# Fitting a minibinder to an ABM domain-containing protein

A phenylalanine, set in a loop just beyond an isoleucine, was the landmark of the site we examined on an ABM domain-containing protein. Beside it ran a helical surface of valines, leucine and alanine, edged with polar residues. The structures and binding outcomes that follow all came from computational prediction, and none was measured.

The target sequence was: MSTTTPVAVVVRVEIEQARIPTFLEVGLSVALELASQVMKIDVEGSRAEPGCLRFDLLRDSQTPNAFVFYEVYKDADAVAFHKEQPHYKSWADFKAQGGVLSQTAYKMDAIDFAV

The starting minibinder, 83 residues long, was: NKKIEKEIQKDVKKLAKMLEKSSDPKTRSKFLNAVLKFLKKLNVSTMEAIYLIAYMLLKGKVPKKVLKAAVKGDSKDFYKELQ

Each trial altered the best design so far, which we will call the template, and was compared with it. Substitutions were always in the binder.

## 1. Leu82Val

We began in the binder's fifth helix with Leu82Val. The leucine lay against the target's Ile20 and Phe23.

The substitution was expected to reduce affinity, so leucine stayed. Valine reached Ile20 but not Phe23, and other contacts loosened, including the hydrogen bond from binder Tyr51 to the target's Ile20 backbone. The shorter side chain probably left this hydrophobic corner underfilled.

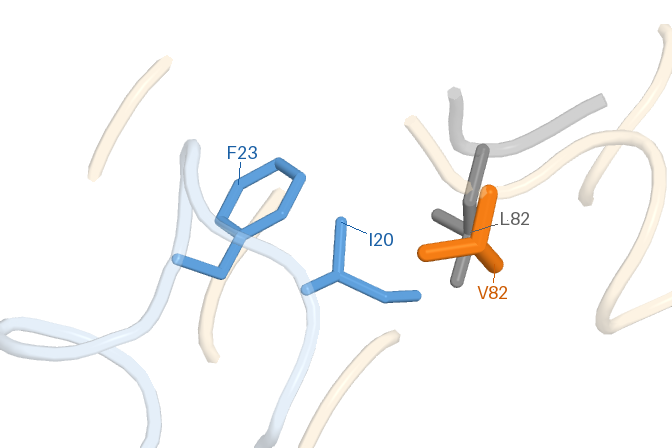
Leu82Val beside target Ile20 and Phe23, with the old side chain in gray, the new one in orange and target residues in blue. The close-ups each come from a single predicted structure, whose polar contacts are dashed; the description keeps to bonds found in a majority of the models.

## 2. Arg28His and Leu32Ile

This trial paired Arg28His with Leu32Ile in the second helix. Arg28 hydrogen-bonded to target Gln37, formed a salt bridge with Glu44, and lay against Ile41 and the like-charged Lys40. Leu32 touched target Val38 and Ile41.

The pair was predicted to be tolerated, with no gain to carry forward. Histidine touched only Gln37, while isoleucine kept the leucine's partners and added Gln37. Either the salt bridge mattered little, or its loss was offset, perhaps by relief of the repulsion from Lys40.

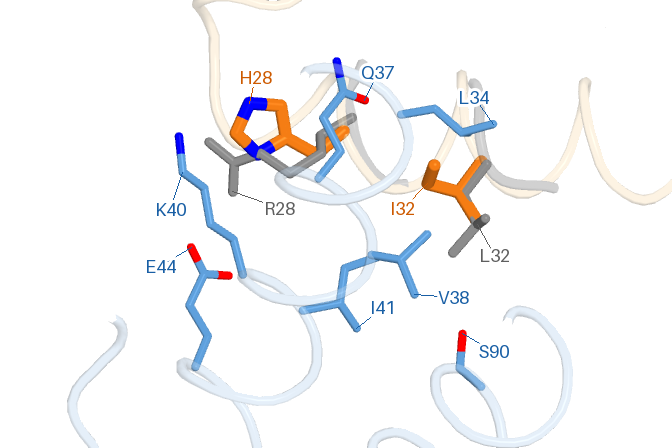
Arg28His and Leu32Ile near target Gln37, Val38, Lys40, Ile41 and Glu44.

## 3. Thr46Val

Next came Thr46Val in the third helix. Threonine rested on target Phe94, Gly98 and Gly99, and hydrogen-bonded to the backbone of Gln97.

This substitution was expected to enhance affinity, and it entered the template. Valine kept those neighbors and fitted against Gln97, with a hydrogen bond between the two backbones. Valine resembles threonine with a methyl in place of the hydroxyl, which plausibly suited the nonpolar ring of Phe94. The gain came even though binder Arg28 lost its salt bridge to target Glu44.

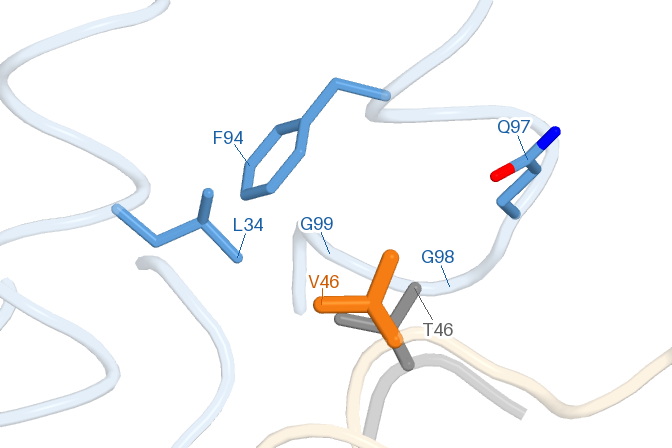
Thr46Val among target Phe94, Gln97, Gly98 and Gly99.

## 4. Tyr51Gly

Further along that helix, we came to Tyr51Gly. Tyrosine nestled against target Ala18, Ile20 and Phe23, and hydrogen-bonded to the backbone at Arg19 and Ile20.

The prediction was that this would be damaging, and the template stood. Glycine only grazed Ile20, and the binder's second helix rearranged its contacts. Removing the side chain took away both ring packing and hydrogen bonds, the likely cause of the decline.

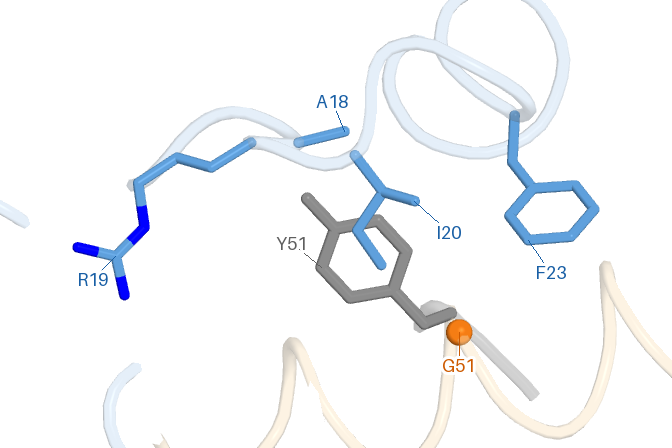
Tyr51Gly beside target Ala18, Arg19, Ile20 and Phe23.

## 5. Leu58Ala

Leu58Ala lay about two turns further on, where leucine covered target Thr22, Phe23 and Val26.

Affinity was expected to fall, and alanine was not adopted. It made only a glancing contact with Phe23. A lone methyl group was presumably too small to span this largely nonpolar patch.

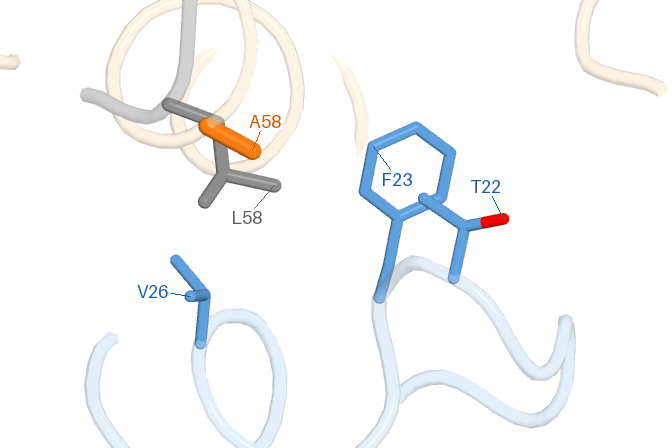
Leu58Ala facing target Thr22, Phe23 and Val26.

## 6. Leu36Ser

Back in the second helix, the substitution was Leu36Ser. This leucine just brushed target Gln97.

Predicted affinity was essentially unchanged, so the template was kept. Serine had no lasting contact with the target. Unlike Leu58, this leucine apparently sat too far toward the margin to contribute much.

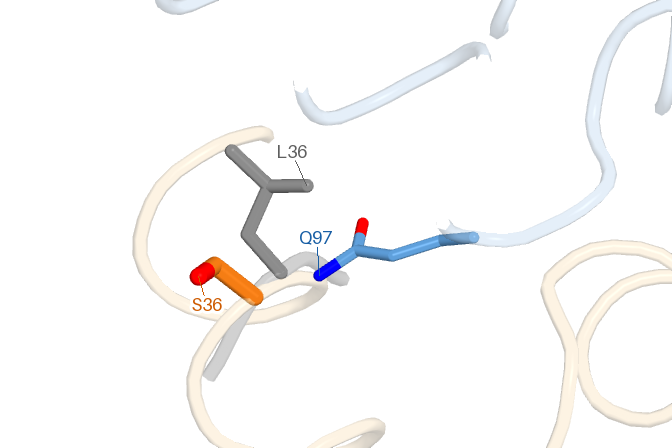
Leu36Ser near target Gln97.

## 7. Leu36Val and Met47Trp

Leu36Val revisited that position next to target Gln97, together with Met47Trp in the third helix. Methionine lay along the target loop at Glu16, Gln17 and Ala18.

Together they were predicted to be severely damaging and were discarded. Valine made no stable target contact. Tryptophan kept the methionine's partners and reached Ala31 and Gly98, but binder Val46 lost target Gly98, and binder Tyr51 lost its hydrogen bond to Ile20. The bulky ring may have crowded its neighbors, although it was never tested alone.

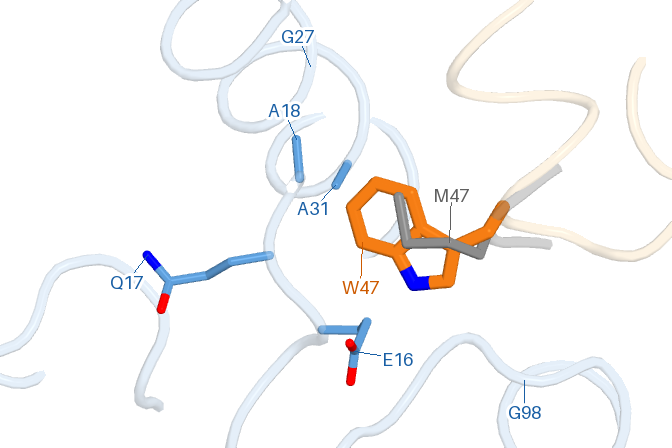
Met47Trp among target Glu16, Gln17, Ala18, Ala31 and Gly98.

## 8. Ile50Val and Val66Ala

Here Ile50Val was combined with Val66Ala. Ile50, in the third helix, sat over target Gly27, Val30 and Ala31. Val66, in the fourth, had no consistent target partner.

Both together were predicted to be tolerated, and neither was taken up from this trial. Val50 touched the same target residues, while Ala66 stayed off the interface. Valine seemed large enough to cover the shallow surface formed by glycine and alanine.

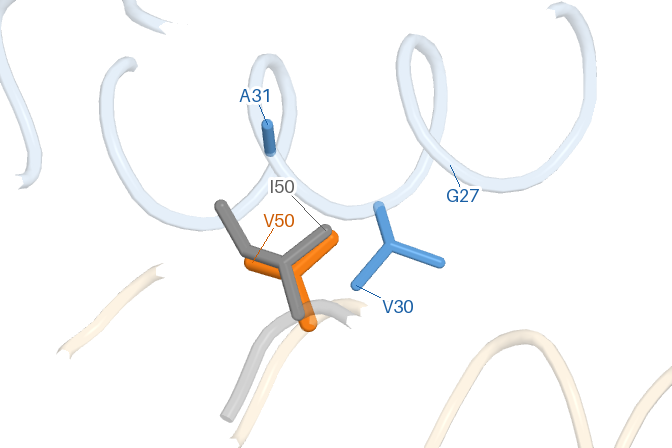
Ile50Val over target Gly27, Val30 and Ala31.

## 9. Tyr51Arg

With Tyr51Arg we returned to the tyrosine that touched target Ala18, Ile20 and Phe23 and hydrogen-bonded to the loop backbone.

Arginine was expected to reduce affinity sharply, so tyrosine remained. The variant could not be placed reliably on the target, leaving no new contacts to interpret. Arginine can donate hydrogen bonds, but a flexible, charged chain was probably a poor replacement for a ring among nonpolar neighbors.

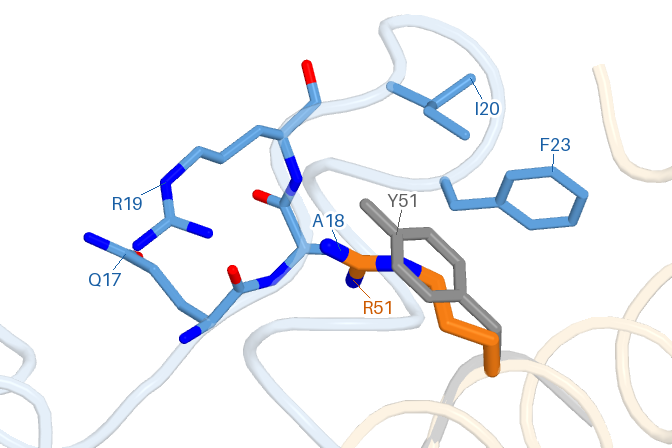
Tyr51Arg, laid onto the template's pose, beside target Ala18, Arg19, Ile20 and Phe23.

## 10. Gln83Leu

Gln83Leu changed the binder's last residue, which leaned on target Ile20.

It was predicted to be damaging, and glutamine was retained. Leucine also touched Ile20, so the contacts did not explain the result. A more hydrophobic partner for isoleucine did not guarantee a better design.

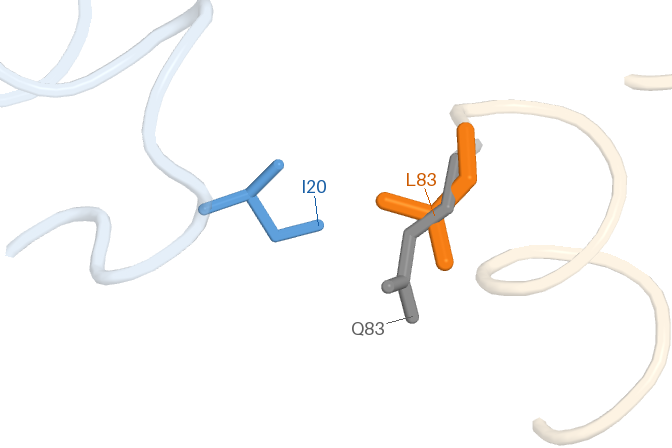
Gln83Leu next to target Ile20.

## 11. Leu19Met

In the first helix we considered Leu19Met. Leucine contacted target Val30 and Glu33.

The substitution was predicted to be neutral, leaving the template as it was. Methionine kept both partners and extended to Ser29. This position seemed to accept either hydrophobic chain, with no evident reward for the extra reach.

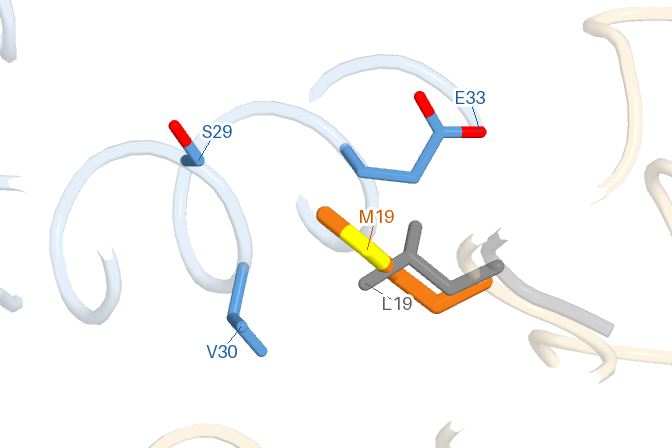
Leu19Met against target Ser29, Val30 and Glu33.

## 12. Tyr51Val

Tyr51Val put a branched aliphatic residue where tyrosine had engaged target Ala18, Arg19, Ile20 and Phe23.

A large reduction in affinity was expected, and the variant was set aside. Valine touched target Leu24 instead, as did binder Tyr55 and Leu58, while binder Ile50 lost Gly27 and Leu58 lost Val26. The helix appeared to have slipped. Glycine, arginine and valine all lacked tyrosine's combination of ring and hydroxyl, which probably held it in place, though why glycine cost least was unclear.

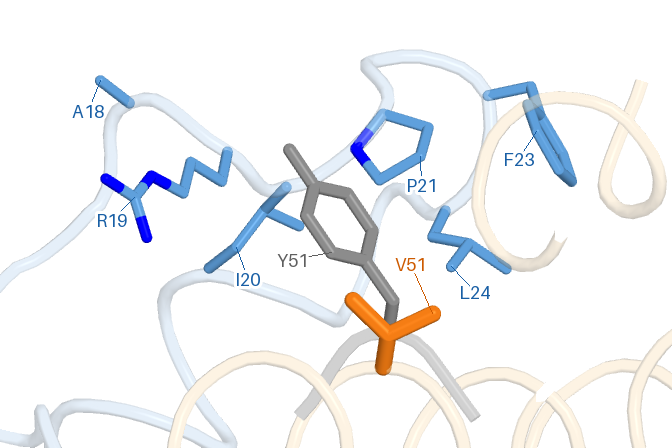
Tyr51Val near target Ala18, Arg19, Ile20, Phe23 and Leu24.

## 13. Leu82His

Leu82His took us back to the fifth helix and the leucine resting on target Ile20 and Phe23.

Histidine was predicted to be highly damaging and was not kept. No dependable binding arrangement emerged. Read alongside the valine trial, this suggested that the position needed both the reach and the nonpolar character of leucine.

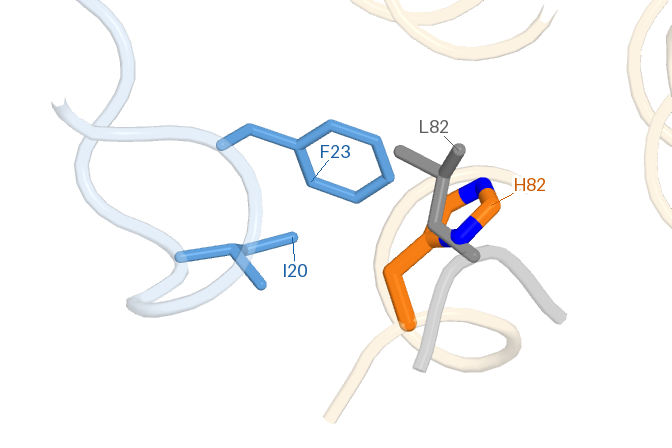
Leu82His, laid onto the template's pose, beside target Ile20 and Phe23.

## 14. Leu58Gly and Gln83Asn

This trial joined Leu58Gly to Gln83Asn. Leu58 covered target Thr22, Phe23 and Val26, and Gln83 touched target Ile20.

The combination was expected to reduce affinity greatly, so the template held. Its placement on the target was too uncertain to assign contacts. Glycine removed a hydrophobic side chain and tends to destabilize helices, consistent with the loss predicted for alanine, but the asparagine's share could not be separated.

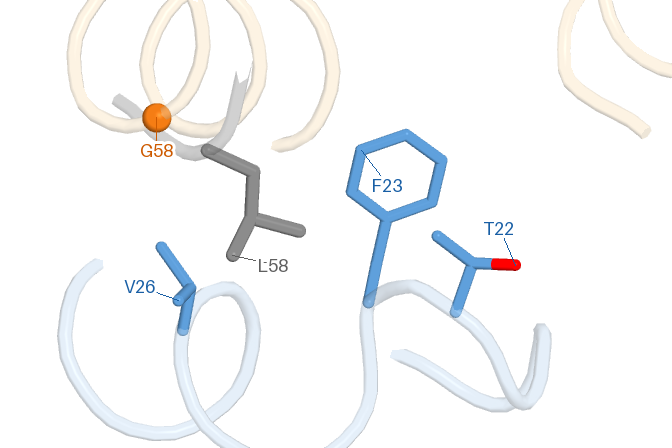
Leu58Gly facing target Thr22, Phe23 and Val26.

## 15. Leu39Ile and Ile50Val

Leu39Ile, in the second helix, was paired with Ile50Val. Leu39 lay against target Gln97, and Ile50 against target Gly27, Val30 and Ala31.

The pair was predicted to be advantageous, and both joined the template. Ile39 only skimmed Gln97, while Val50 preserved the isoleucine's contacts, so the contacts offered no clear reason for the gain. Ile50Val had been part of a neutral pair earlier, but neither substitution was tested alone, and the credit belonged to the combination.

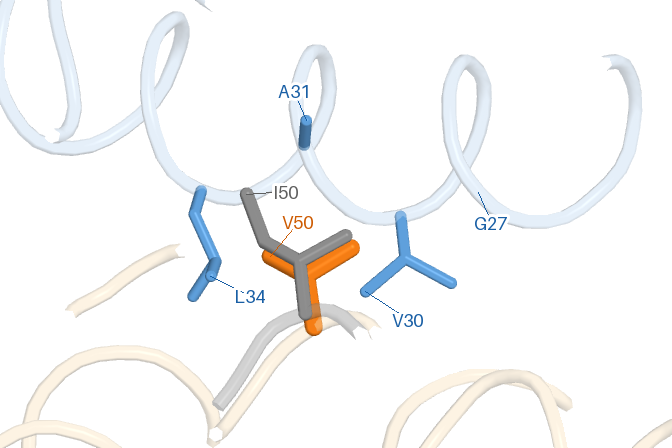
Ile50Val over target Gly27, Val30, Ala31 and Leu34.

## 16. Arg28Gln

We then turned to Arg28Gln in the second helix. In the current template, arginine lay against target Glu33 and formed a salt bridge with it.

Glutamine was expected to enhance affinity and was carried forward. It gave up Glu33, settled against Gln37 and hydrogen-bonded to it. Arginine had switched partners between designs, hinting that neither salt bridge was firmly held. A neutral amide may have suited this mixed-charge edge better, supplying a hydrogen bond that histidine had not made in the earlier pair.

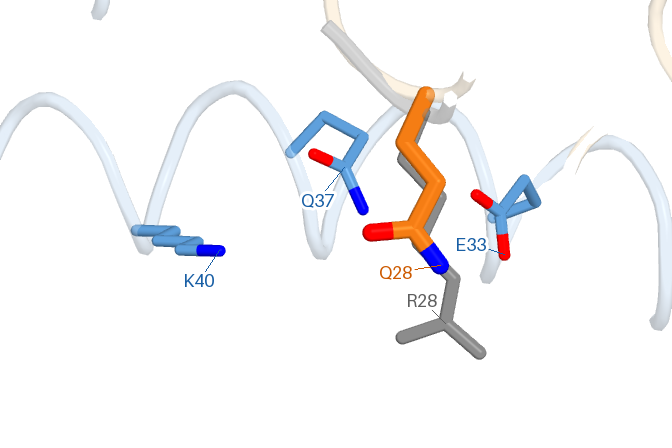
Arg28Gln near target Glu33, Gln37 and Lys40.

## 17. Leu58Ser

Leu58Ser placed a small polar residue where leucine met target Thr22, Phe23 and Val26.

This was predicted to be damaging, and leucine stayed. Serine touched Phe23 but lost Thr22 and Val26. Like alanine, it was probably too short to cover the patch.

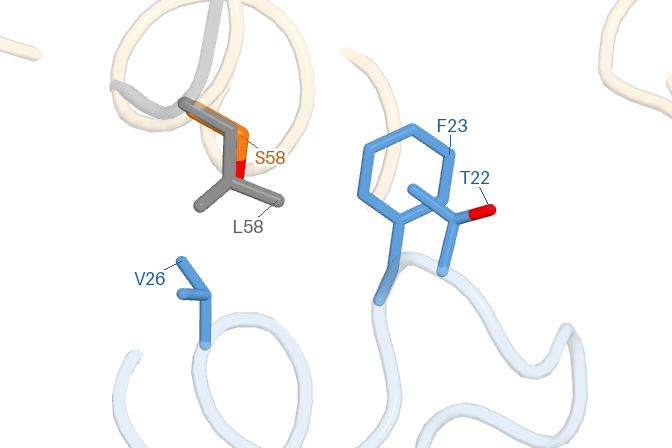
Leu58Ser facing target Thr22, Phe23 and Val26.

## What the predictions favored

The best design came from trial 16 and carried Arg28Gln, Leu39Ile, Thr46Val and Ile50Val. It was expected to have much higher affinity than the starting design, and its interface was modelled with confidence.

Its sequence was: NKKIEKEIQKDVKKLAKMLEKSSDPKTQSKFLNAVLKFIKKLNVSVMEAVYLIAYMLLKGKVPKKVLKAAVKGDSKDFYKELQ

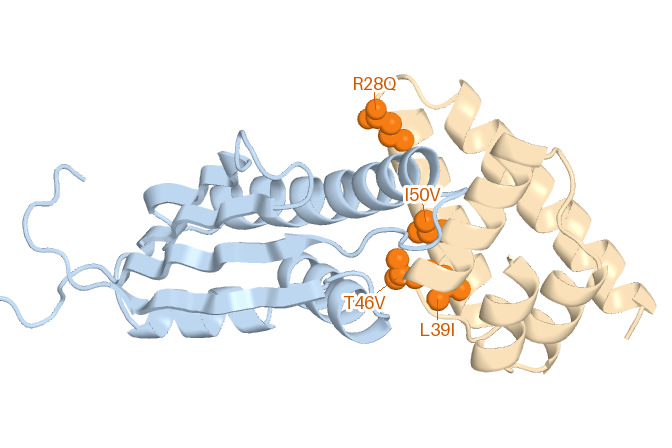
The final complex, with the target in pale blue, the binder in pale orange and the side chains that differ from the start as orange spheres.

The predictions favored close coverage of the target's Ile20 and Phe23. That meant tyrosine at binder position 51, offering a ring and hydrogen bonds to the loop backbone, with full-length leucines at 58 and 82. Glutamine was preferred to leucine at the neighboring position 83.

Elsewhere, they favored valine at binder position 46 against target Phe94, valine or isoleucine at 50 over Gly27, Val30 and Ala31, and neutral glutamine at 28 beside Gln37. Isoleucine at 39 helped as part of a pair with Val50. Position 19 accepted leucine or methionine, and 36 tolerated serine. Binder Phe31, Val35, Ile53, Ala54, Tyr55 and Leu57 extended the packing but were never varied.

The changes to avoid, on these predictions, were shorter, polar or charged replacements at 51, 58 and 82, and probably a bulky ring at 47. Above all, this target appeared to want well-fitted nonpolar side chains around Phe23 and a tyrosine holding on to its loop.